Designing a minibinder against YhcF

An aspartate stood out on one helix of the target, YhcF, a GntR-family DNA-binding transcriptional regulator from Acetobacteroides. In the starting model, a 91-residue minibinder met its negative charge with arginines and crowded it with hydrophobic side chains.

Target sequence: MEFSSTKSIYIQIADYMCDCIMMGKWKVNEKIISIRELAVELEVNPNTAMRAFEHLQSRGIIYNKRGIGYFVAEDAVQRVKSLLREEFITDSLPNFFKSIFQLEISFDELNRMYNEYKVNLTK

Starting binder: VSSSSFFSARSLFEKFVDFRDLRDEIARYLQGEGREEVDEFVEKLEAARGDADEMYRLARRFFRRFPLDNPEYRQFRHQLILFILRHRLFQ

Predicted starting complex, target first:
């Protein structure tokens, strides 16, 4: 699948876990689904699910209590936003700049379009 | 503005997927077997859009019916399940 398939599976799992945190399905300092349970739900190899957990743990988004499980970190929402911001700036923004440069779309036009977009979000 | 507004921008690429467009890709994974079942599956998935629990049940049922273990089909299964679960999360 062309527009969603270039990322490794464990990154896609980590993105889903971040969405669970941002949408409030998984709450701060709450125990979350285990590696094994997530692997069953997604029908993936437990090692692949473990890599997703390690990816988020290394970024301080989740933490482990040995013998109990994984929990959402106190500042997880802000850390998820930082991760997603970094990914957007690194992976998306260069192609966007290339496009607006080639199409001669000004930052004044972008500002007007963005302000209109924000109004529609609050509608 | 809620946190759901933040995620709406991320999910826009997946919002316009018509499951019926997957017909030929799935048929290729199955080497042409089960063509009628594939057709029924993608029609039912598209009809069940908005009901993530039904979509998940349909997907799991189809994958049990066609339990091939090749890398491309396995990756497709993972991606479809992730797509359905994210869809549920944003409803």
């Amino acid at each position: 699948m062309e527009f969603s398939s270039t990322k490794s599976i464990y990154i896609q799992i980590a993105d889903y876990m971040c969405d669970c945190i941002m949408m409030g399905k998984w709450k701060v300092n709450e125990k979350i689904i285990s590696i094994r349970e997530l692997a069953v739900e997604l029908e993936v190899n437990p090692n692949t699910a473990m890599r997703a957990f390690e990816h988020l743990q290394s970024r301080g988004i989740i933490y482990n209590k040995r013998g109990i499980g994984y929990f959402v970190a106190e500042d997880a929402v802000q850390r998820v936003k930082s991760l997603l911001r970094e990914e957007f700036i690194t992976d998306s923004l260069p192609n966007f700049f290339k496009s607006i440069f080639q199409l001669e779309i000004s930052f004044d036009e972008l500002n007007r379009m963005y302000n209109e977009y924000k109004v529609n979000l609050t509608k | 503005v809620s946190s759901s507004s933040f995620f709406s921008a991320r999910s826009l690429f997946e919002k316009f997927v018509d499951f019926r467009d997957l017909r030929d890709e799935i048929a290729r994974y199955l080497q042409g077997e089960g063509r009628e079942e594939v057709d029924e599956f993608v029609e039912k998935l598209e009809a069940a859009r908005g009901d993530a629990d039904e979509m998940y049940r349909l997907a799991r049922r189809f994958f049990r019916r066609f339990p091939l273990d090749n890398p491309e089909y396995r990756q497709f299964r993972h991606q479809l399940i992730l797509f359905i679960l994210r869809h549920r999360l944003f409803q």

That aspartate, target D19, paired with R10 in the binder's opening loop and R86 on its helix 4. The same helix ran past target I9, Y16 and L42, while binder helix 3 reached target E41 and E43. Below, residues belong to the binder unless marked as the target's.

Every structure and effect on binding described here came from computation rather than experiment. Each step applied several swaps to the best design so far, called the reference.

Step 1. With F7M, Q75F and L82V, the design underperformed the reference by a wide margin in silico. Loop residue F7 had rested against target D19, M22 and M23. On helix 4, Q75 had touched target I9, and L82 had nestled among target Q12, I13, Y16 and L42. The smaller valine may have underfilled that space, but the variant could not be placed reliably, so the cause stayed uncertain.

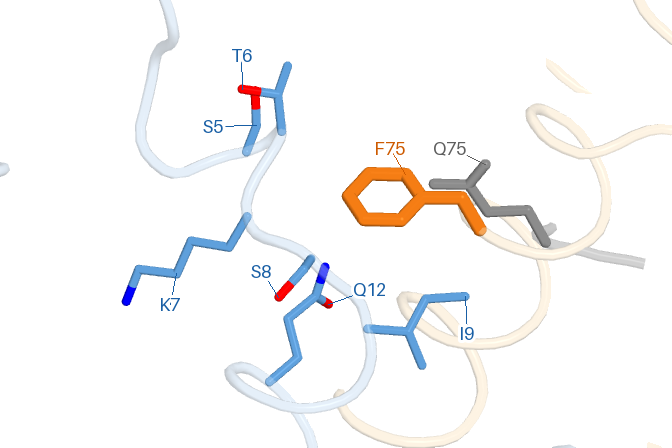
Q75F near target K7, I9 and Q12, with the old side chain in gray, the new one in orange and target residues in blue. Here and below, any dashes link polar atoms that lie close in one sampled model; the text follows the consensus of the predictions, so the two can differ.

Step 2. S5T, A9L and R86E together underperformed badly in silico. Loop residues S5 and A9 had made little contact, whereas R86 had formed a salt bridge with target D19. Glutamate there would set one negative charge against another, a plausible explanation, although no dependable model of the complex emerged.

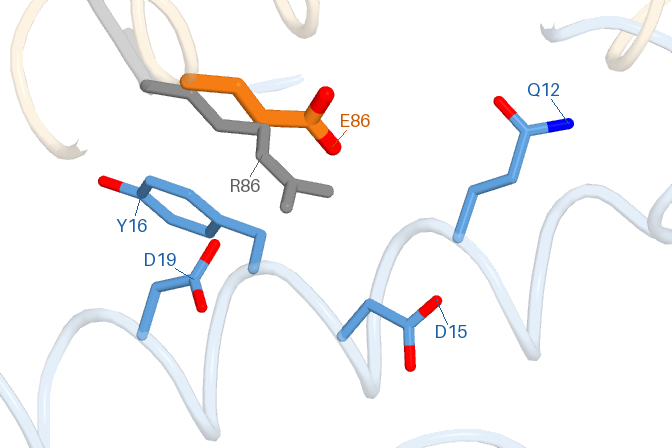
R86E, overlaid on the reference pose, beside target D15, Y16 and D19.

Step 3. The combination of S4L, R10K, R60H and F90N underperformed in silico. R10 had paired with target D15 and D19, R60 on helix 3 with target E43, and F90 on helix 4 had covered target D19 and M23. Histidine is mostly uncharged and asparagine offers little hydrophobic surface, so both charge pairing and packing may have suffered. The new arrangement was too uncertain to tell.

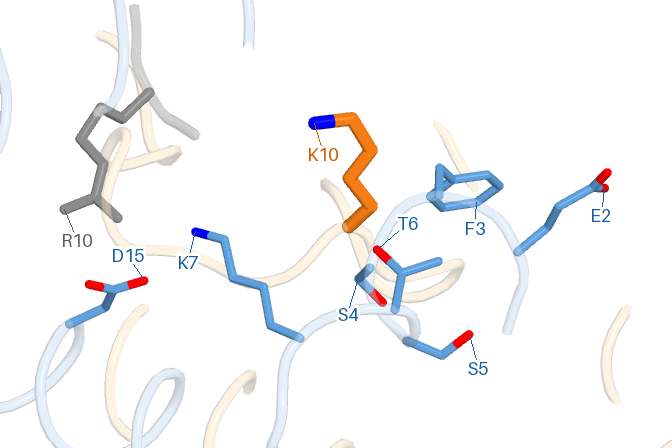
R10K, overlaid on the reference pose, near target K7 and D15.

Step 4. Swapping in Q79H, L89Q and F90W gave a design that underperformed heavily in silico. Q79 had only grazed the target, while L89, toward the end of helix 4, had lain against target D19, C20, M23 and K25. Polar glutamine may have suited that partly greasy patch poorly, and tryptophan may have been too bulky next door. No trustworthy pose was available to check either idea.

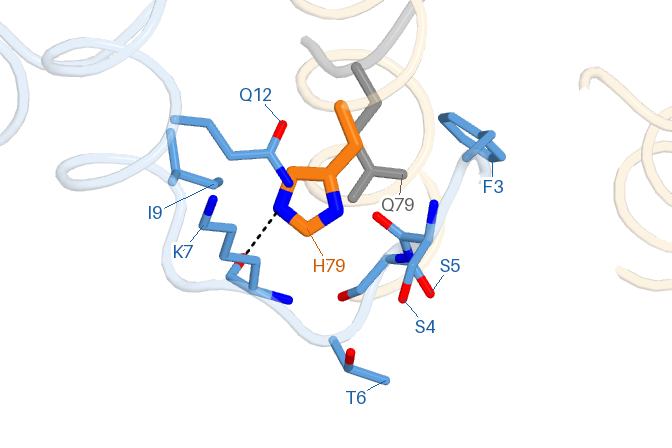
Q79H among target S4, S5, I9 and Q12.

Step 5. S4Y, F7L and H78A outperformed the starting design in silico, and this variant became the reference. On helix 4, H78 had touched target V44 and hydrogen-bonded to the backbone of target E43. The binder now shifted, and A78 met target I9 instead. In the loop, Y4 reached target L84, L7 made no lasting contact, and R10 lost its bridge to target D15 but escaped the like charge of target K7. The small alanine may have let the helix settle differently, though no swap was tested alone.

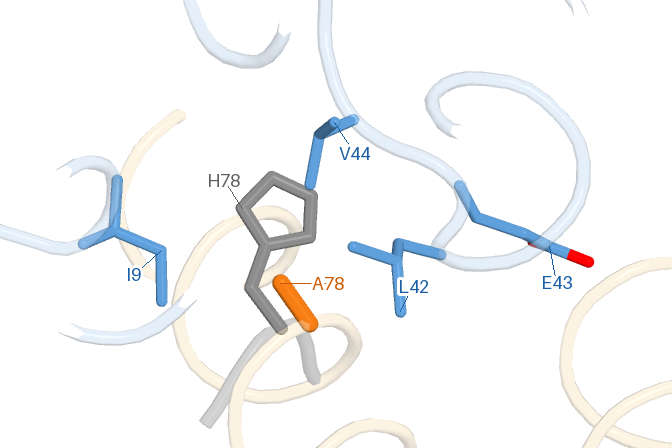
H78A with target I9, L42, E43 and V44.

Step 6. Next came L22I, Q79T and L82I, which outperformed the reference in silico and were kept. On helix 1, I22 leaned on target F3, where leucine had only brushed target M1. T79 retained contact with target F3 and added a hydrogen bond to target Q12. As the pose shifted again, I82 stayed against target Q12, I13 and L42 but left target Y16, which L89 picked up. Better cover for the target's phenylalanine ring and the new hydrogen bond could both have helped.

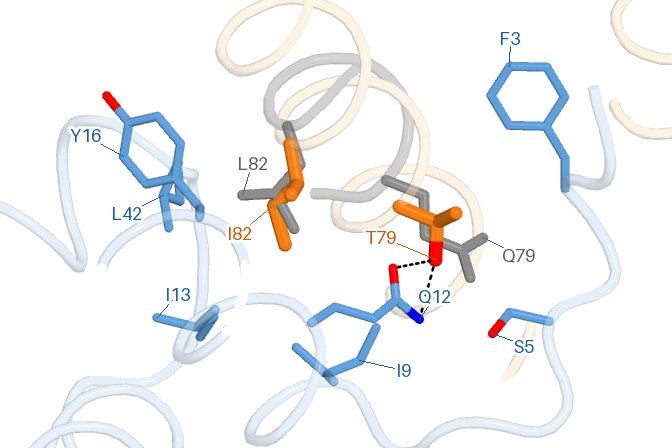
L82I and Q79T near target F3, Q12, I13, Y16 and L42.

Step 7. A variant carrying V1S, F83T and L89P underperformed in silico. T83 still touched target F3, but P89 lost the leucine's hold on target Y16, D19, C20 and K25. The binder moved, and the salt bridge from R88 to target E41 disappeared. Proline lacks the backbone hydrogen that a helix needs, so it may have distorted the end of helix 4.

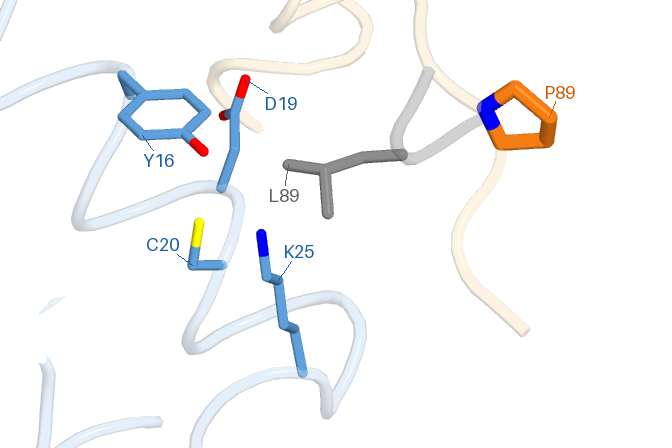
L89P beside target Y16, D19, C20 and K25.

Step 8. E25R, L80M and R88K roughly matched the reference in silico and were not adopted. R25 only skimmed the target, and M80 met target F3 as leucine had. K88 gave up the salt bridge to target E41 but also left the neighborhood of positively charged target K25, so a lost attraction and a lost repulsion may have cancelled out.

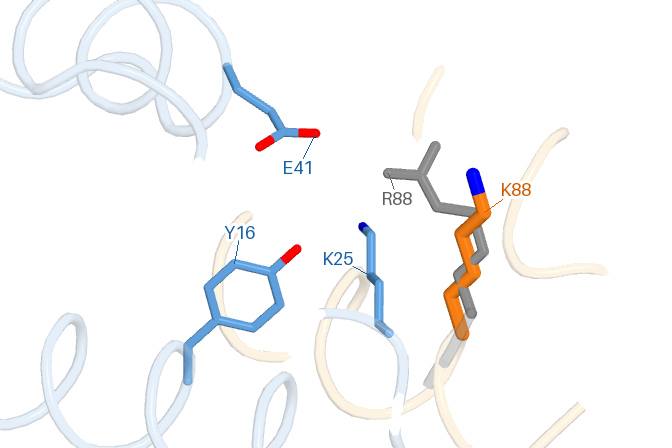
R88K near target Y16, K25 and E41.

Step 9. With F6L, R60N, R77H and R86E, the binder underperformed severely in silico. F6 had sat against target D19, M22 and L84. R60 and R86 had paired with target E43 and D19 respectively, and R77 had hydrogen-bonded to the backbone of target E43. The variant's position was unresolved, but stripping arginines from a face that meets acidic residues probably spoiled the charge match.

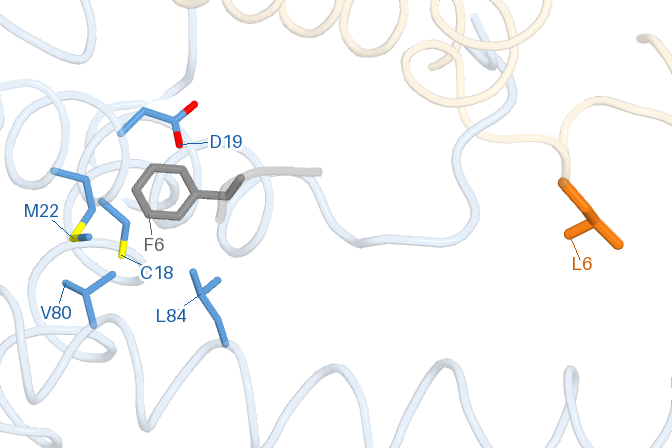
F6L, overlaid on the reference pose, near target D19, M22 and L84.

Step 10. S3L, D24R, E25Q and Q75H outperformed the reference in silico, and all were carried forward. Q25 on helix 1 gained a hydrogen bond to the backbone of target F3, and H75 gained one to the backbone of target K7 while staying against target I9. L3 and R24 had no stable partners. Elsewhere, L85 gained target L42 and I82 lost target I13. Loops often leave backbone groups free to pair, so the new bonds to the target's N-terminal loop were a plausible source of the gain.

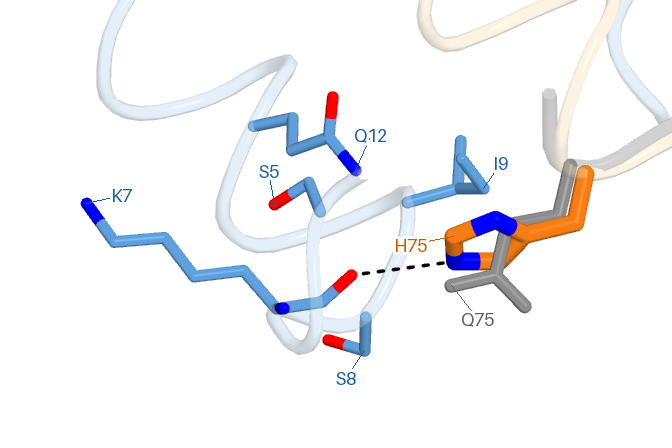
Q75H beside target K7, S8 and I9.

Step 11. After F6Y, D21T and L80F, performance in silico was about level, and the reference stood. Y6 kept the ring's contacts with target M22 and M23 and added a hydrogen bond to target D19. On helix 1, T21 removed a like charge beside target E2 and traded a hydrogen bond to the backbone of target F3 for one to that of target M1. F80 stayed on target F3. The contacts did not explain why these appealing changes brought no gain.

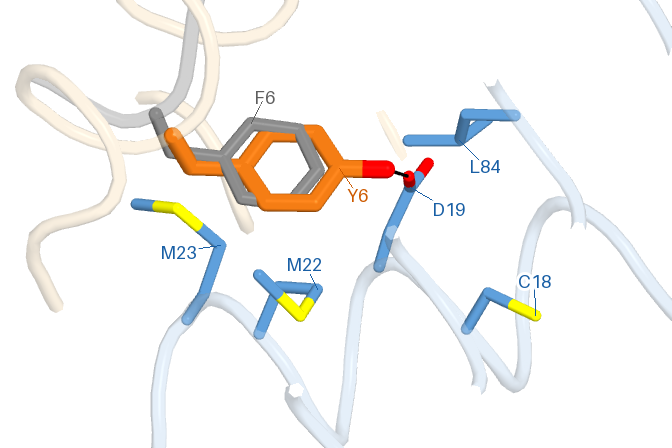
F6Y with target D19, M22 and M23.

Step 12. The set L3Q, R77Q, L89F and F90W underperformed by a long way in silico. Q77 lost the hydrogen bond to the backbone of target E43. F89 still reached target D19, C20 and M23, but W90 found no steady partner. In the shifted pose, L85 left target L42, although R10 regained its bridge to target D15. Larger neighboring rings may have overfilled the site at the end of the helix, compounding the lost bond.

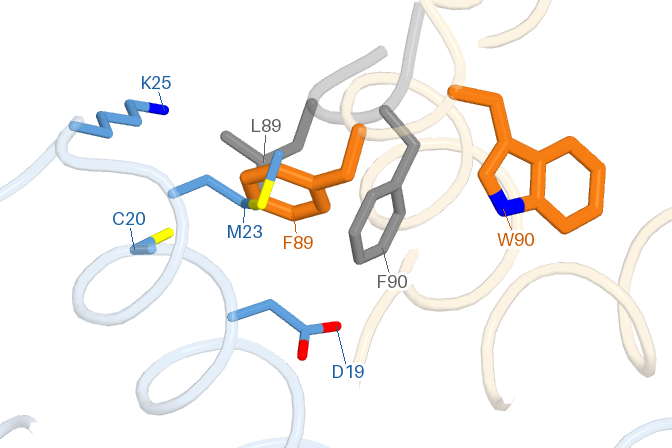
L89F and F90W near target D19, C20, M23 and K25.

Step 13. F6I, D21W, R24Y and R64Y sharply underperformed in silico. These swaps removed the ring lying on target M22 and M23, put a bulky group at the position facing target E2 and F3, and took away the helix 3 charge through which R64 had paired with target E43. Any of these could have mattered, and the model gave no credible placement to distinguish them.

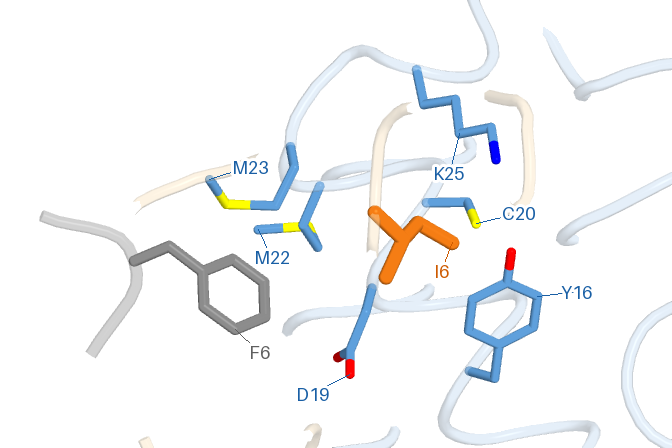
F6I, overlaid on the reference pose, beside target D19, M22 and M23.

Step 14. Introducing S8V, I81L and F90A made the design underperform in silico. Position 8 remained without a steady contact, and L81 met target L42 and E43 just as isoleucine had. A90, however, scarcely reached target M23 and no longer covered target D19. The missing ring was the clearest change and the likeliest cause.

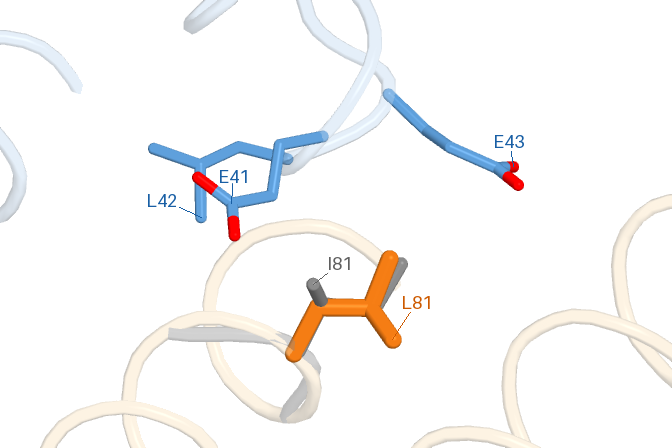
I81L next to target E41, L42 and E43.

Step 15. Y4L, D18A and D21Y underperformed the reference in silico. L4 lost the tyrosine's contact with target L121, while A18 settled against target M1. Y21 lay on target F3 and S4 without the aspartate's hydrogen bond to the target backbone, and farther away F90 slipped off target D19. The added packing apparently did not repay these losses.

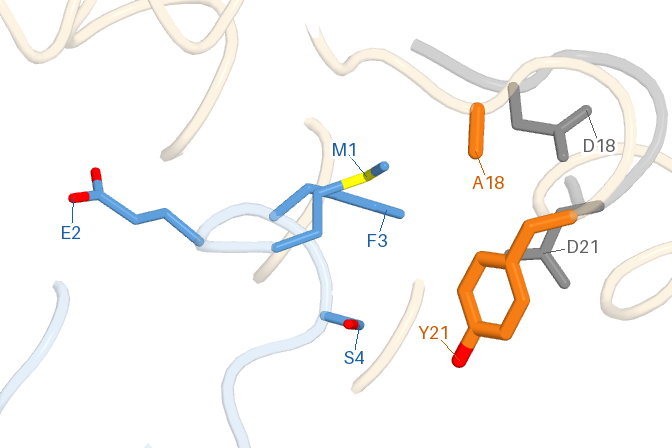
D21Y and D18A beside target M1, E2, F3 and S4.

Step 16. The design with L3F, R60E and F76R underperformed greatly in silico. R60 had formed a salt bridge with target E43, which glutamate would be expected to repel. F76 on helix 4 had rested on target F3, a hydrophobic partner probably less suited to arginine. Both explanations relied on the old contacts, since the new ones could not be assigned with confidence.

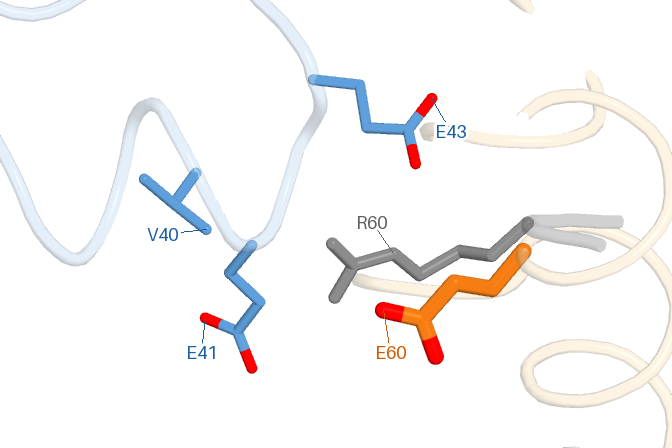
R60E, overlaid on the reference pose, near target V40, E41 and E43.

Step 17. D21G, K44R and L89V came out about even with the reference in silico and were left behind. G21 lost the hydrogen bond to target F3 but also the like charge near target E2, and Q25 picked up packing against both. R44 on helix 2 had no lasting target contact. V89 touched target Y16, D19, C20 and M23, suggesting that a smaller branched side chain could serve this patch.

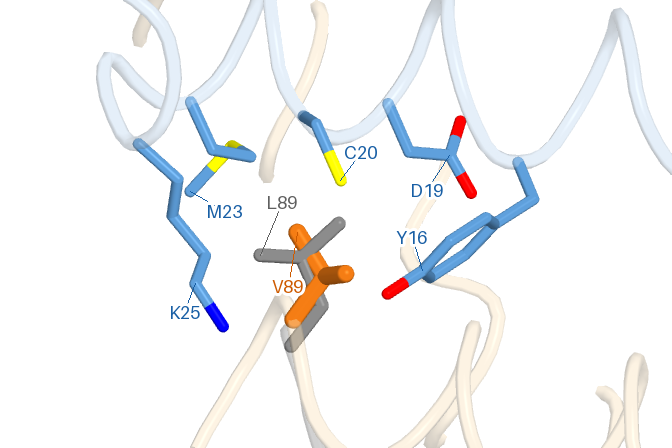
L89V among target Y16, D19, C20 and M23.

Step 18. Together, H75N, F76N, I81V and R86I underperformed by a large margin in silico. All lay on helix 4, where H75 had engaged target K7 and I9, F76 target F3, and I81 target L42 and E43. R86 had stretched over target D15 and Y16 to pair with target D19. Losing that charge along with hydrophobic surface probably undermined the helix's fit, though no reliable pose showed how.

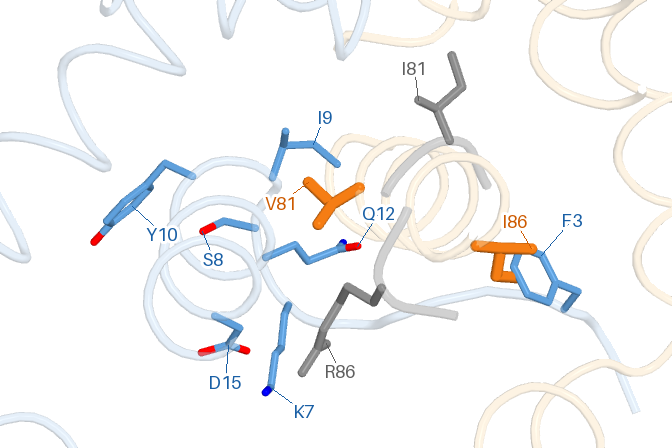
R86I and I81V, overlaid on the reference pose, with target F3, I9, Q12 and D15.

The best design was the one from step 10, which far outperformed the start in silico and had a confidently predicted interface. It carried S4Y, F7L and H78A from step 5, L22I, Q79T and L82I from step 6, and S3L, D24R, E25Q and Q75H from step 10.

Final binder: VSLYSFLSARSLFEKFVDFRDIRRQIARYLQGEGREEVDEFVEKLEAARGDADEMYRLARRFFRRFPLDNPEYRHFRATLIIFILRHRLFQ

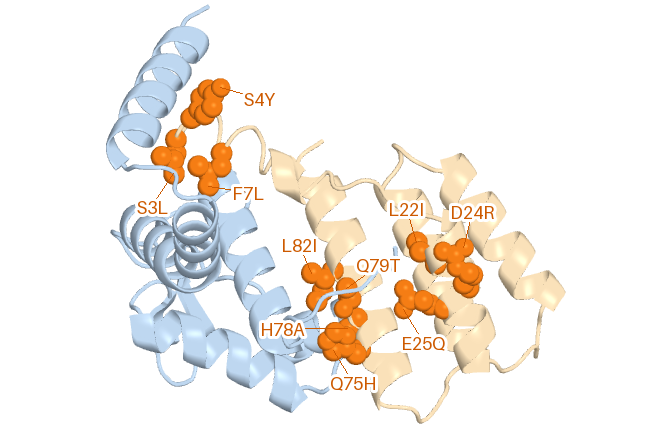
The whole final complex, with the target in pale blue, the binder in pale orange and side chains that differ from the start as orange spheres.

Because the swaps came in groups, the preferences of single positions remained inferences. Overall, the predictions favored an interface carried by the largely hydrophobic face of helix 4. F76, T79, L80 and F83, joined by I22, surrounded target F3, and a small A78 met target I9. I81, I82 and L85 gathered around target L42. The patch around target M23 suited leucine or valine at 89, phenylalanine at 90, and phenylalanine or tyrosine at loop position 6.

Around that face, the predictions favored arginines opposite the target's acids: R10 and R86 for target D19, and R60 and R64 for target E43. They also favored hydrogen-bonding side chains, with T79 reaching target Q12, and Q25, H75 and R77 reaching the target's backbone. On this evidence, the changes to avoid were removing or reversing the charge at 60 or 86, giving up R77 or the rings at 6 and 76, placing a large aromatic residue at 21, putting proline, glutamine or phenylalanine at 89, and making position 90 either smaller or larger than phenylalanine.